The starting design is an antibody Fv modeled against a response regulator receiver domain-containing protein from Rhodospirillales.

Target sequence: MNVLIVEDEPLIAASVEDALSGAGINTRSAANAAEALALAERTRFDLALLDVRLGYGESGLMLAEMLLESHAVPTLLLTGLSELPDHVGSFVLGVLHKPFSGADVVAAVHAVRRVVAGQAVEQQPLNLTFYGGRRRDQQDVPAFMALA

Starting design: VH: DVQLQESGPSLVKPSQTLSLTCSVTGDSFSLLVMSWIRKFPGNRLEYMGYVDDEDRTNYNPSLKSRISITRDTSKNQYYLDLNSVTTEDTATYYCANDLDPYWGQGTLVTVSA VL: DIVLTQSPATLSVTPGNSVSLSCRASQSVNLALHWYQQKSHESPRLLIKYASYRNSGIPSRFRGRGRGTRFRLSINSVETEDFGMYFCQQSDELPPTFGGGTKLEIK

In silico complex, binder last:
């Protein structure tokens, strides 16, 4: 499983990399949208972990939509925001709310693997929310994933 | 859909402060970033700065001593203040967000004695 | 500041023909180069983001390419609604900067 991490804060990016590497998950990191897109052009990723805020007034939401539409890479957002627009669920799997631990990130990635496979999510961090409105025991996939 | 509307005076005297408001209407959601951009006579565009959802700002260094960008989340409004204006600040002023992006219609501000 | 130089300044074309607009950056901006259209009395409209990715709702006759310091916007089979100003913009370094524009006009 290859995971793209997009995060402009170096300490957060390093913490996420360390946690996922410790769990045997391959990662590549980008600090901004241009780097993320350059990586996605050369490497196949199964998931992007994407900070909603990317600096320079760049939106992680725009990047999430581009990664899905142009590279077939689904996204889990990392955010401190309490609410996001409802339409975000049309191109984003879900949200992992800050603050989160390395264990939360690993558990979130494993939960995504189960959702994508159409399996029940038995363990999920409390700060992880999937779009589609279901809890882990009644999991629906977002519409854009059902085509797989 | 989201709509952005700039409002404020169309005429400002030199040495005064130019104050503009960007009002956001439409779909209810949090905007991450609101930017201000101006277009001078002769079609030159200048990025002025932004404010984000944590009230962090970044200003064009050419304006840093004169510019302030703020917001009021309860009113869904964003503000531009530009101090000590001269005739060289005559321009059409736009607000723009980070979504589509959506831009306001723009408002022409003339700085004249 | 990163300087973006657009050429030509004016481009006259008969509808139905194809054109290419150039934008050159004073230093590498990687893929962080965007193209805007602005028609008379309208707000700027984002056409192409990150060098080659069409924005939502943009017709496929608009195509962007480039990386680093040299970028092009192509418009295949120009339509009458395409006339207006075209600007490139970089977001690689603060402050974001715009090119001087290319005016696309009817021949």
């Amino acid at each position: 499983m290859n995971v793209l991490i997009v995060e402009d804060e170096p300490l957060i990016a390093a913490s996420v990399e360390d946690a996922l590497s410790g769990a045997g998950i391959n990662t590549r990191s980008a600090a901004n949208a241009a780097e993320a897109l350059a990586l996605a052009e050369r490497t196949r990723f199964d998931l992007a972990l994407l900070d909603v805020r990317l600096g320079y007034g760049e939106s992680g939401l725009m990047l999430a939509e581009m990664l899905l539409e142009s590279h077939a890479v689904p996204t889990l957002l990392l955010t401190g925001l309490s609410e996001l627009p409802d339409h975000v669920g049309s191109f984003v799997l879900g949200v992992l709310h800050k603050p989160f631990s390395g264990a939360d990130v690993v558990a979130a990635v494993h939960a995504v693997r189960r959702v994508v496979a159409g399996q029940a999510v038995e363990q999920q961090p409390l700060n992880l929310t999937f779009y589609g409105g279901r809890r882990r025991d009644q999991q629906d996939v977002p519409a854009f994933m059902a085509l797989a | 859909d989201v709509q952005l509307q700039e409002s404020g005076p169309s005429l400002v005297k030199p040495s005064q402060t130019l104050s503009l408001t960007c009002s956001v209407t439409g779909d209810s959601f949090s905007l991450l970033v609101m930017s201000w951009i101006r277009k001078f006579p002769g079609n030159r565009l200048e990025y002025m700065g932004y404010v984000d959802d944590e009230d962090r700002t970044n200003y064009n260094p050419s304006l840093k001593s004169r510019i302030s960008i703020t917001r009021d989340t309860s009113k869904n409004q964003y503000y531009l203040d530009l101090n000590s204006v001269t005739t060289e600040d005559t321009a059409t002023y736009y607000c723009a967000n980070d979504l589509d992006p959506y831009w306001g219609q723009g408002t022409l501000v003339t700085v004249s004695a | 500041d990163i300087v973006l130089t657009q050429s030509p300044a004016t481009l006259s074309v008969t509808p139905g023909n194809s054109v290419s607009l150039s934008c050159r950056a004073s230093q590498s901006v990687n893929l962080a180069l965007h193209w805007y259209q602005q028609k008379s009395h309208e707000s700027p409209r984002l056409l192409i983001k990150y060098a080659s990715y069409r924005n939502s709702g943009i017709p496929s006759r608009f195509r962007g390419r480039g990386r680093g310091t040299r970028f092009r916007l192509s418009i295949n089979s120009v339509e009458t609604e395409d006339f207006g100003m075209y600007f490139c913009q970089q977001s690689d370094e603060l402050p974001p900067t715009f090119g001087g524009g290319t005016k696309l006009e009817i021949k």

Residues are numbered sequentially along each chain, not by an antibody scheme. Light-chain Leu31, Tyr50 and Tyr53 lie against a helical surface that includes target Ala34, Leu37, Glu41 and Met66. The heavy chain faces mainly loops, with heavy-chain Asp52, Asp53 and Glu54 forming salt bridges to target Arg53. Heavy-chain Tyr50 and light-chain Leu94 both rest against target Tyr56. All structures and effects on binding are computed estimates, and none has been tested experimentally.

The first trial makes light-chain Leu31Ile in CDR-L1, and the modeled complex suggests that binding is about the same as for the parent sequence, meaning the best design so far. Leucine covers target Ala34, Leu37 and Ala38, whereas isoleucine keeps only Ala34. An aliphatic side chain of this size apparently suffices even with less coverage. Leucine stays.

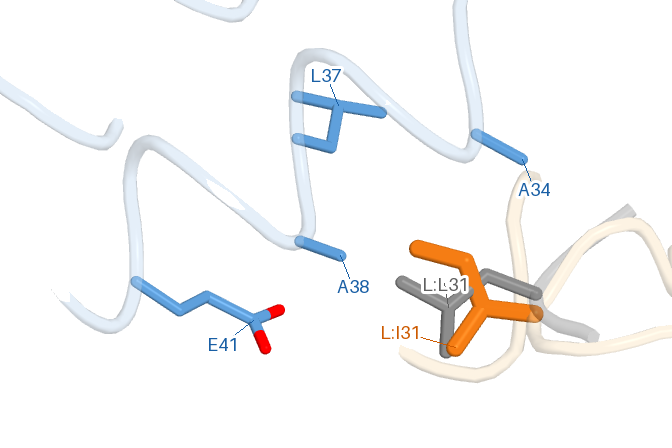
Light-chain Leu31Ile is shown with the old side chain gray, the new one orange, and target Ala34, Leu37, Ala38 and Glu41 blue. Only one of the repeated predictions is pictured each time, with dashes for its possible hydrogen bonds; the text follows the consensus of the predictions, so the two can differ.

With light-chain Leu31Phe, the predicted complex seems far more loosely bound. The leucine's fit against the target helix gives way to a model with no reliable binding position. A rigid aromatic ring may be too bulky here, and the replacement is dropped.

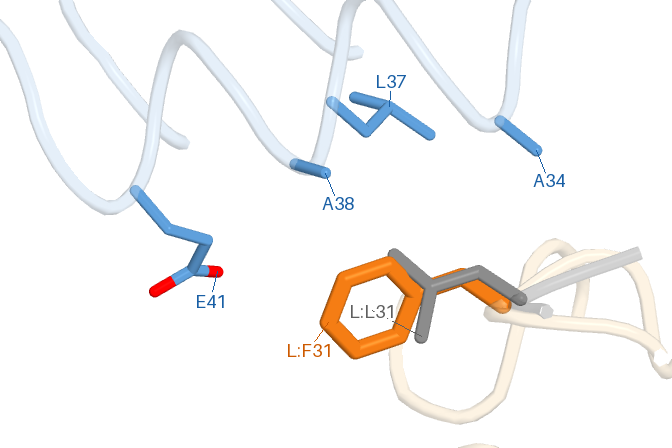
Light-chain Leu31Phe is shown beside target Ala34, Leu37, Ala38 and Glu41.

Once heavy-chain Leu32Ala is made in CDR-H1, the computed interaction with the target is weakened. Leucine reaches target Val52, Leu61 and Leu81, while alanine holds no consistent contact. A new salt bridge between light-chain Lys49 and target Glu65 apparently does not make up for the lost hydrophobic packing. The parent sequence stands.

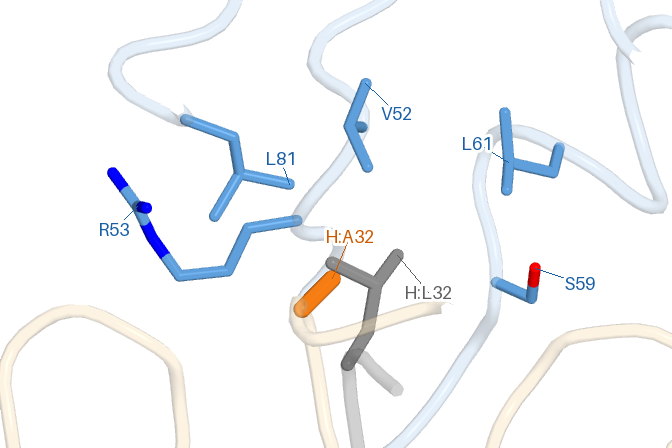
Heavy-chain Leu32Ala is shown with target Val52, Arg53, Ser59, Leu61 and Leu81.

If light-chain Pro96Phe in CDR-L3 is tested, it is expected to come out ahead of the parent sequence. Proline makes no lasting contact, but phenylalanine lies against target Tyr56. Aromatic packing on this loop residue probably outweighs the accompanying loss of contact between heavy-chain Leu32 and target Leu61. The replacement is carried forward.

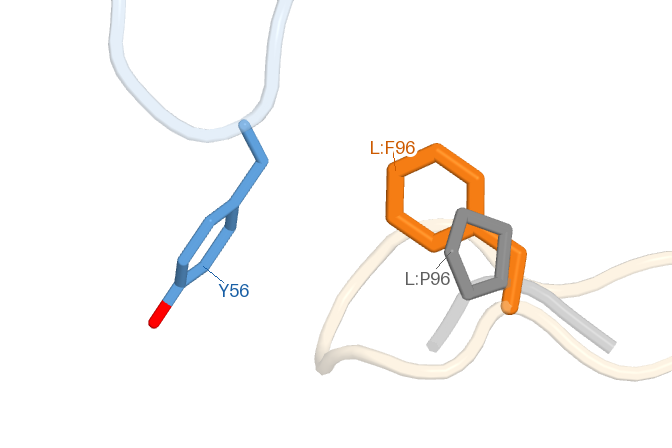
Light-chain Pro96Phe is shown with target Tyr56.

The variant combining heavy-chain Arg56Asn with light-chain Leu31Tyr/Tyr53Phe/Phe96Val shows much poorer predicted binding and cannot be placed reliably. It removes a positive charge near target Arg53, but it also puts a ring at light-chain position 31, deletes the hydroxyl suited to hydrogen bonding with target Glu41 and His71, and shrinks a partner of target Tyr56. These effects cannot be separated, and none of the replacements is kept.

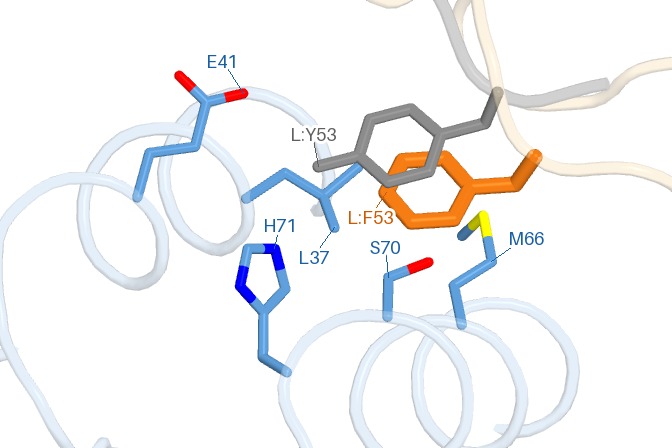
Light-chain Tyr53Phe is shown with target Leu37, Glu41, Met66, Ser70 and His71.

The next trial repeats heavy-chain Leu32Ala, now alongside light-chain Phe96, and the modeled complex suggests that it again loosens binding. In this parent sequence leucine rests on target Ser59, which alanine only grazes. Heavy-chain Tyr50, Asp52 and Asp53 regain contacts with target Gly57, Arg53 and Leu81, respectively, so the contacts alone do not readily explain the decline. Leucine is retained.

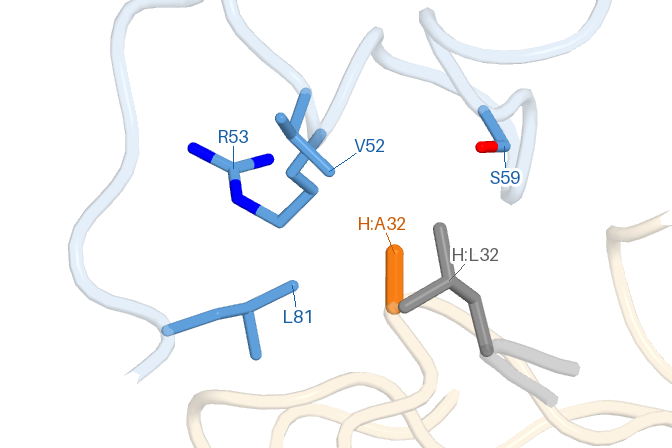
Heavy-chain Leu32Ala is shown with target Val52, Arg53, Ser59 and Leu81.

With heavy-chain Asp53Asn/Arg56Gly and light-chain Tyr50Ala/Phe96Leu, the modeled complex seems much more loosely bound, and its arrangement is uncertain. In the parent sequence, heavy-chain Asp53 pairs with target Arg53, light-chain Tyr50 covers part of the helical surface, and light-chain Phe96 meets target Tyr56. Losing the negative charge or either ring could contribute. The set is discarded.

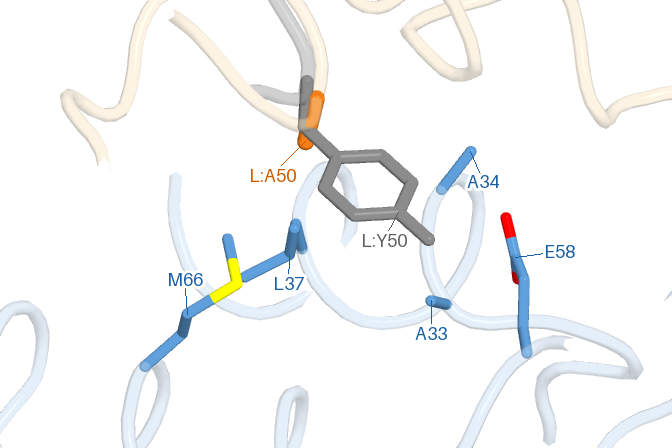
Light-chain Tyr50Ala is shown with target Ala33, Ala34, Leu37, Glu58 and Met66.

Once light-chain Tyr53Ala is made in CDR-L2, the predicted interaction is severely undermined. Tyrosine lies across target Leu37, Met66 and Ser70 and hydrogen bonds to Glu41 and His71. With alanine, no dependable binding position emerges, which suggests that this mix of packing and polar bonding anchors the light chain. Tyrosine stays.

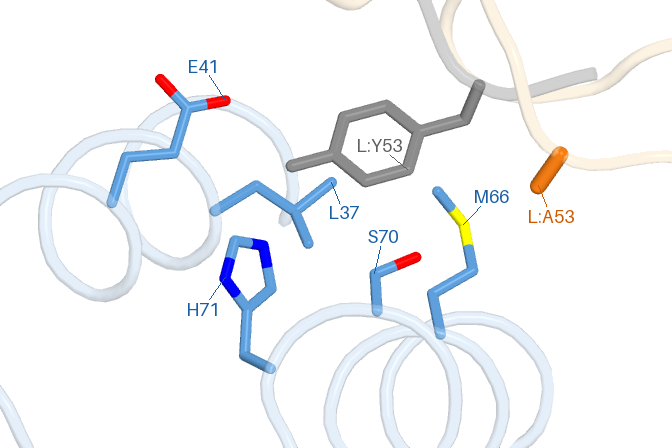
Light-chain Tyr53Ala is shown with target Leu37, Glu41, Met66, Ser70 and His71.

If heavy-chain Tyr50Glu/Asp53Gly is tested together with light-chain Tyr50Leu/Leu94Ile, it is predicted to fall far behind the parent sequence. The set alters side chains that flank target Tyr56, removes an acidic partner of target Arg53 and takes a ring off the helical surface. The new contacts are unresolved, and no single replacement can be blamed. None is carried forward.

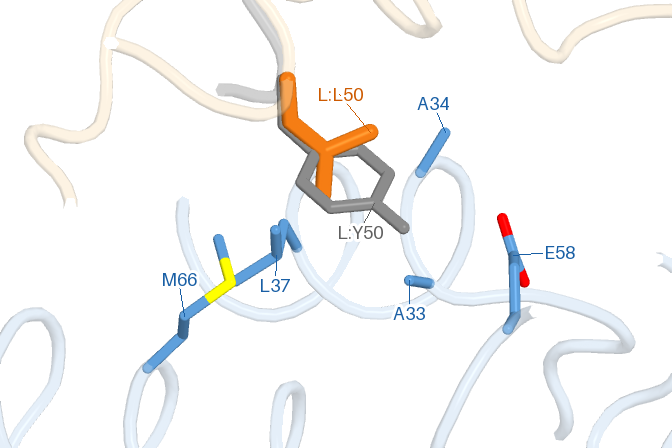
Light-chain Tyr50Leu is shown with target Ala33, Ala34, Leu37, Glu58 and Met66.

The variant with heavy-chain Tyr50Met/Glu54Gln and light-chain Ala32Val/Tyr53Arg shows far poorer computed binding, with no trustworthy placement. It gives up a ring at target Tyr56 and a charge at target Arg53, and it enlarges a residue that skims target Ala34. The loss of light-chain Tyr53 is a plausible contributor given the alanine result, although this trial does not isolate it. The parent sequence is unchanged.

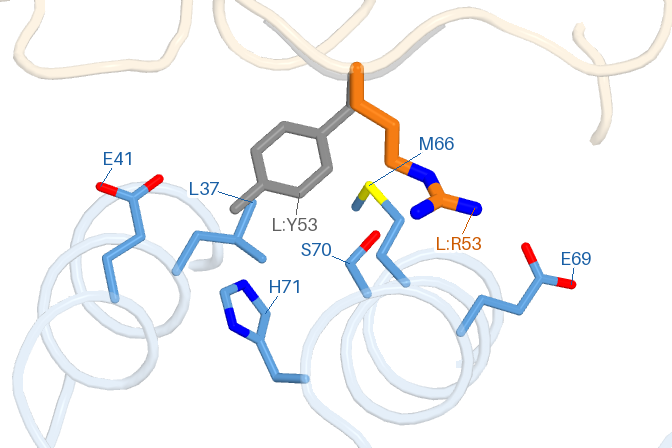
Light-chain Tyr53Arg is laid onto the earlier design's pose, with target Leu37, Glu41, Met66, Glu69, Ser70 and His71.

The modeling suggests that light-chain Tyr50Arg in CDR-L2 greatly loosens binding relative to the parent sequence. Tyrosine sits against target Ala33, Ala34, Leu37 and Met66 and hydrogen bonds to Glu58. Arginine could in principle pair with that glutamate, yet the variant finds no well-defined position. The mostly nonpolar patch probably suits a ring better than a flexible, charged side chain, and tyrosine is kept.

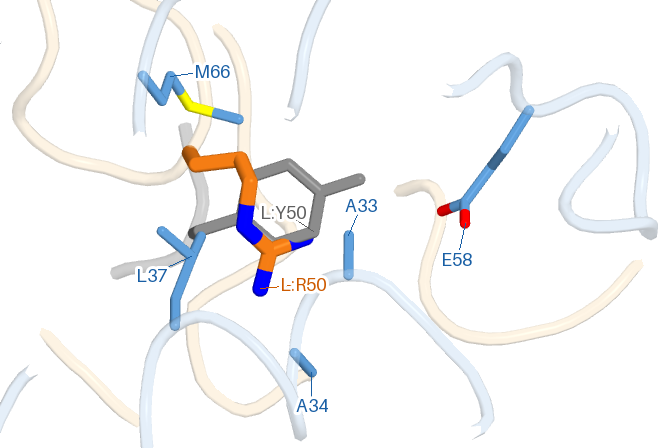
Light-chain Tyr50Arg is shown with target Ala33, Ala34, Leu37, Glu58 and Met66.

With heavy-chain Asp98Arg in CDR-H3, the predicted complex seems more tightly bound. Aspartate only brushes target Ser59 and Met62. Arginine lies along target Glu58, forms a salt bridge with it and hydrogen bonds to the backbone of target Tyr56, so its length and positive charge appear to suit this loop. Heavy-chain Leu99 also takes over from light-chain Lys49 against target Met62. The replacement joins the parent sequence.

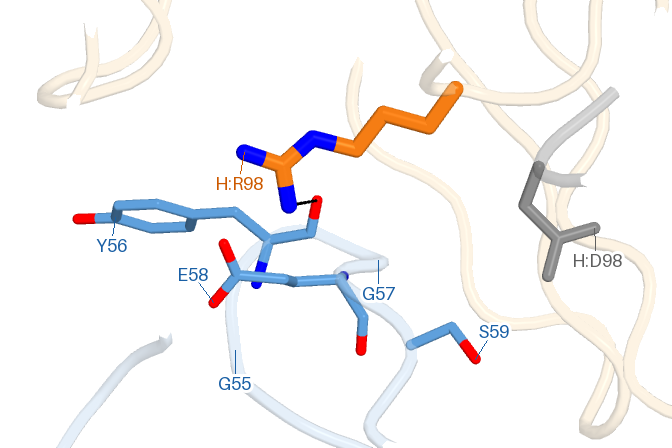
Heavy-chain Asp98Arg is shown with the target segment from Gly55 to Ser59.

Once heavy-chain Leu32Val/Met34Ile/Arg56Lys and light-chain Asp92His are made, the modeled interaction is strengthened. At this stage heavy-chain positions 32 and 34 have no persistent target contact before or after the change, and light-chain position 92 remains at the edge of target Tyr56. Heavy-chain Arg56 in CDR-H2 lies close to target Arg53, whereas lysine does not engage the target. Reduced repulsion may help, but no replacement can be credited individually. All four are carried forward.

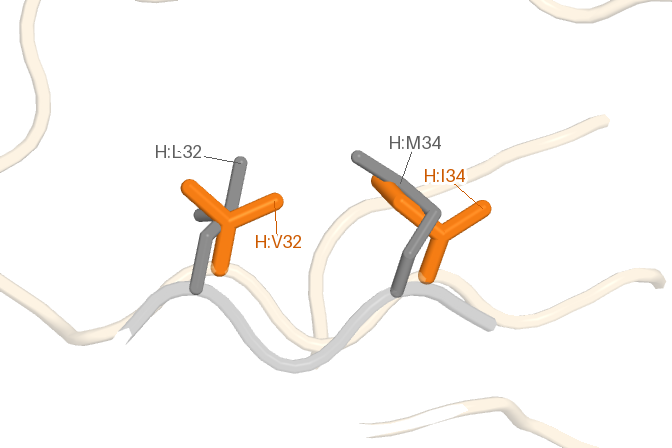
Heavy-chain Leu32Val/Met34Ile is shown, with no target residue near enough to be drawn.

If light-chain Phe96Tyr is tested, it is expected to come out behind the parent sequence. Phenylalanine sits against target Tyr56, while tyrosine makes only glancing contact. The added hydroxyl may shift the ring or be costly to bury. Phenylalanine stays.

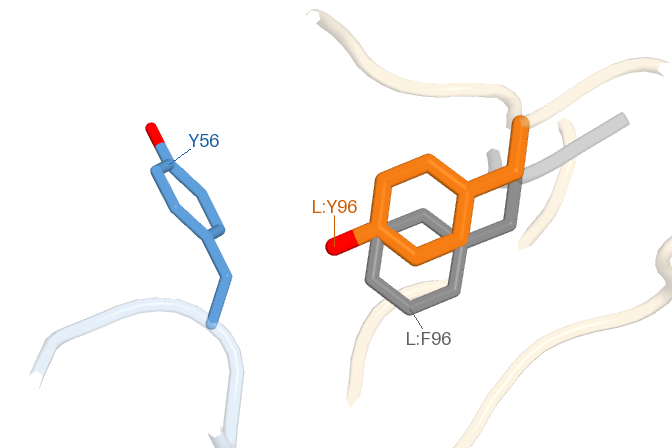
Light-chain Phe96Tyr is shown with target Tyr56.

The variant with heavy-chain Phe29Tyr and light-chain Leu31Lys/His92Asn/Phe96Tyr shows poorer predicted binding. Heavy-chain position 29 loses its packing with target His87 and Phe91, and light-chain position 92 loses its slight contact with target Tyr56. Light-chain Lys31 trades target Leu37 for a salt bridge to Glu41. Light-chain Tyr96 gains a hydrogen bond to the target Tyr56 backbone as heavy-chain Arg98 loses its own. The new polar contacts apparently do not offset the combined losses, and the set is dropped.

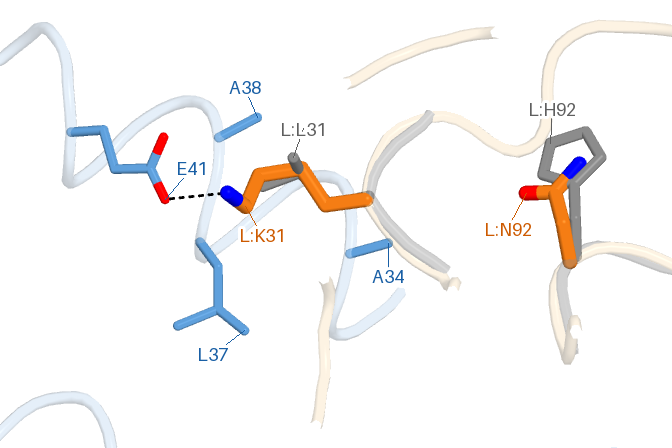
Light-chain Leu31Lys/His92Asn is shown with target Ala34, Leu37, Ala38 and Glu41.

The modeled complex suggests that light-chain Tyr53Ser loosens binding relative to the parent sequence. Serine still touches target Met66 but loses Leu37, Ser70 and the hydrogen bonds to Glu41 and His71, probably because it is too short. A new contact between heavy-chain Leu31 and target Leu61 does not appear to compensate. Tyrosine is retained.

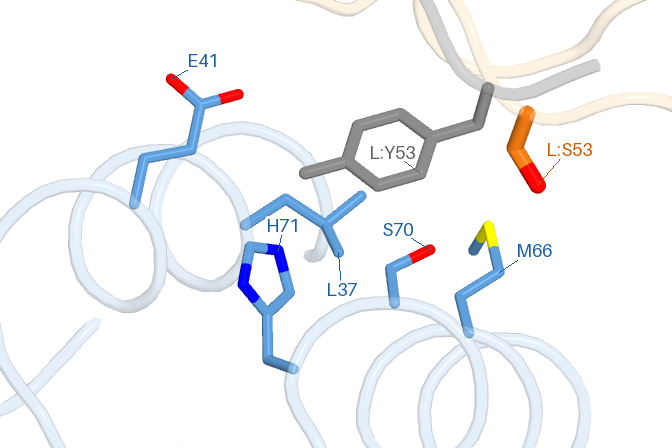
Light-chain Tyr53Ser is shown with target Leu37, Glu41, Met66, Ser70 and His71.

With light-chain Leu94Met in CDR-L3, the predicted complex seems about as tightly bound as before. Both side chains rest against target Tyr56, which suggests that either supplies enough nonpolar surface. The parent sequence keeps leucine.

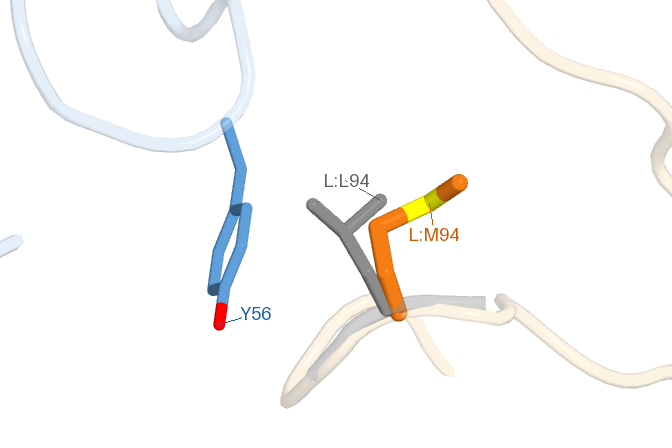
Light-chain Leu94Met is shown with target Tyr56.

The best design overall carries heavy-chain Leu32Val/Met34Ile/Arg56Lys/Asp98Arg and light-chain Asp92His/Pro96Phe. It is predicted to bind far better than the starting design, and its interface is modeled with confidence.

Final design: VH: DVQLQESGPSLVKPSQTLSLTCSVTGDSFSLVVISWIRKFPGNRLEYMGYVDDEDKTNYNPSLKSRISITRDTSKNQYYLDLNSVTTEDTATYYCANRLDPYWGQGTLVTVSA VL: DIVLTQSPATLSVTPGNSVSLSCRASQSVNLALHWYQQKSHESPRLLIKYASYRNSGIPSRFRGRGRGTRFRLSINSVETEDFGMYFCQQSHELPFTFGGGTKLEIK

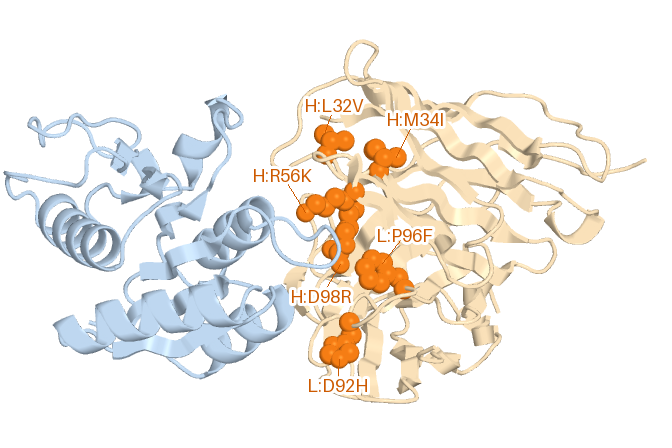
The whole final complex is shown with the target pale blue, the binder pale orange and the side chains that differ from the start as orange spheres.

On the target's helical surface, the predictions favor tyrosines at light-chain positions 50 and 53, which cover target Leu37 and Met66 while hydrogen bonding to nearby polar residues, together with leucine or isoleucine at light-chain position 31. Around target Tyr56 they favor phenylalanine at light-chain position 96 and leucine or methionine at light-chain position 94, alongside heavy-chain Tyr50. They also favor arginine at heavy-chain position 98, where it reaches target Glu58 and the Tyr56 backbone. The best design keeps acidic heavy-chain Asp53 and Glu54 against target Arg53, and heavy-chain Phe29 against target His87 and Phe91, although no trial changes these residues or heavy-chain Tyr50 alone. The predictions disfavor alanine at heavy-chain position 32 and, in the light chain, small side chains at position 53, arginine at 50, phenylalanine at 31 and tyrosine in place of Phe96.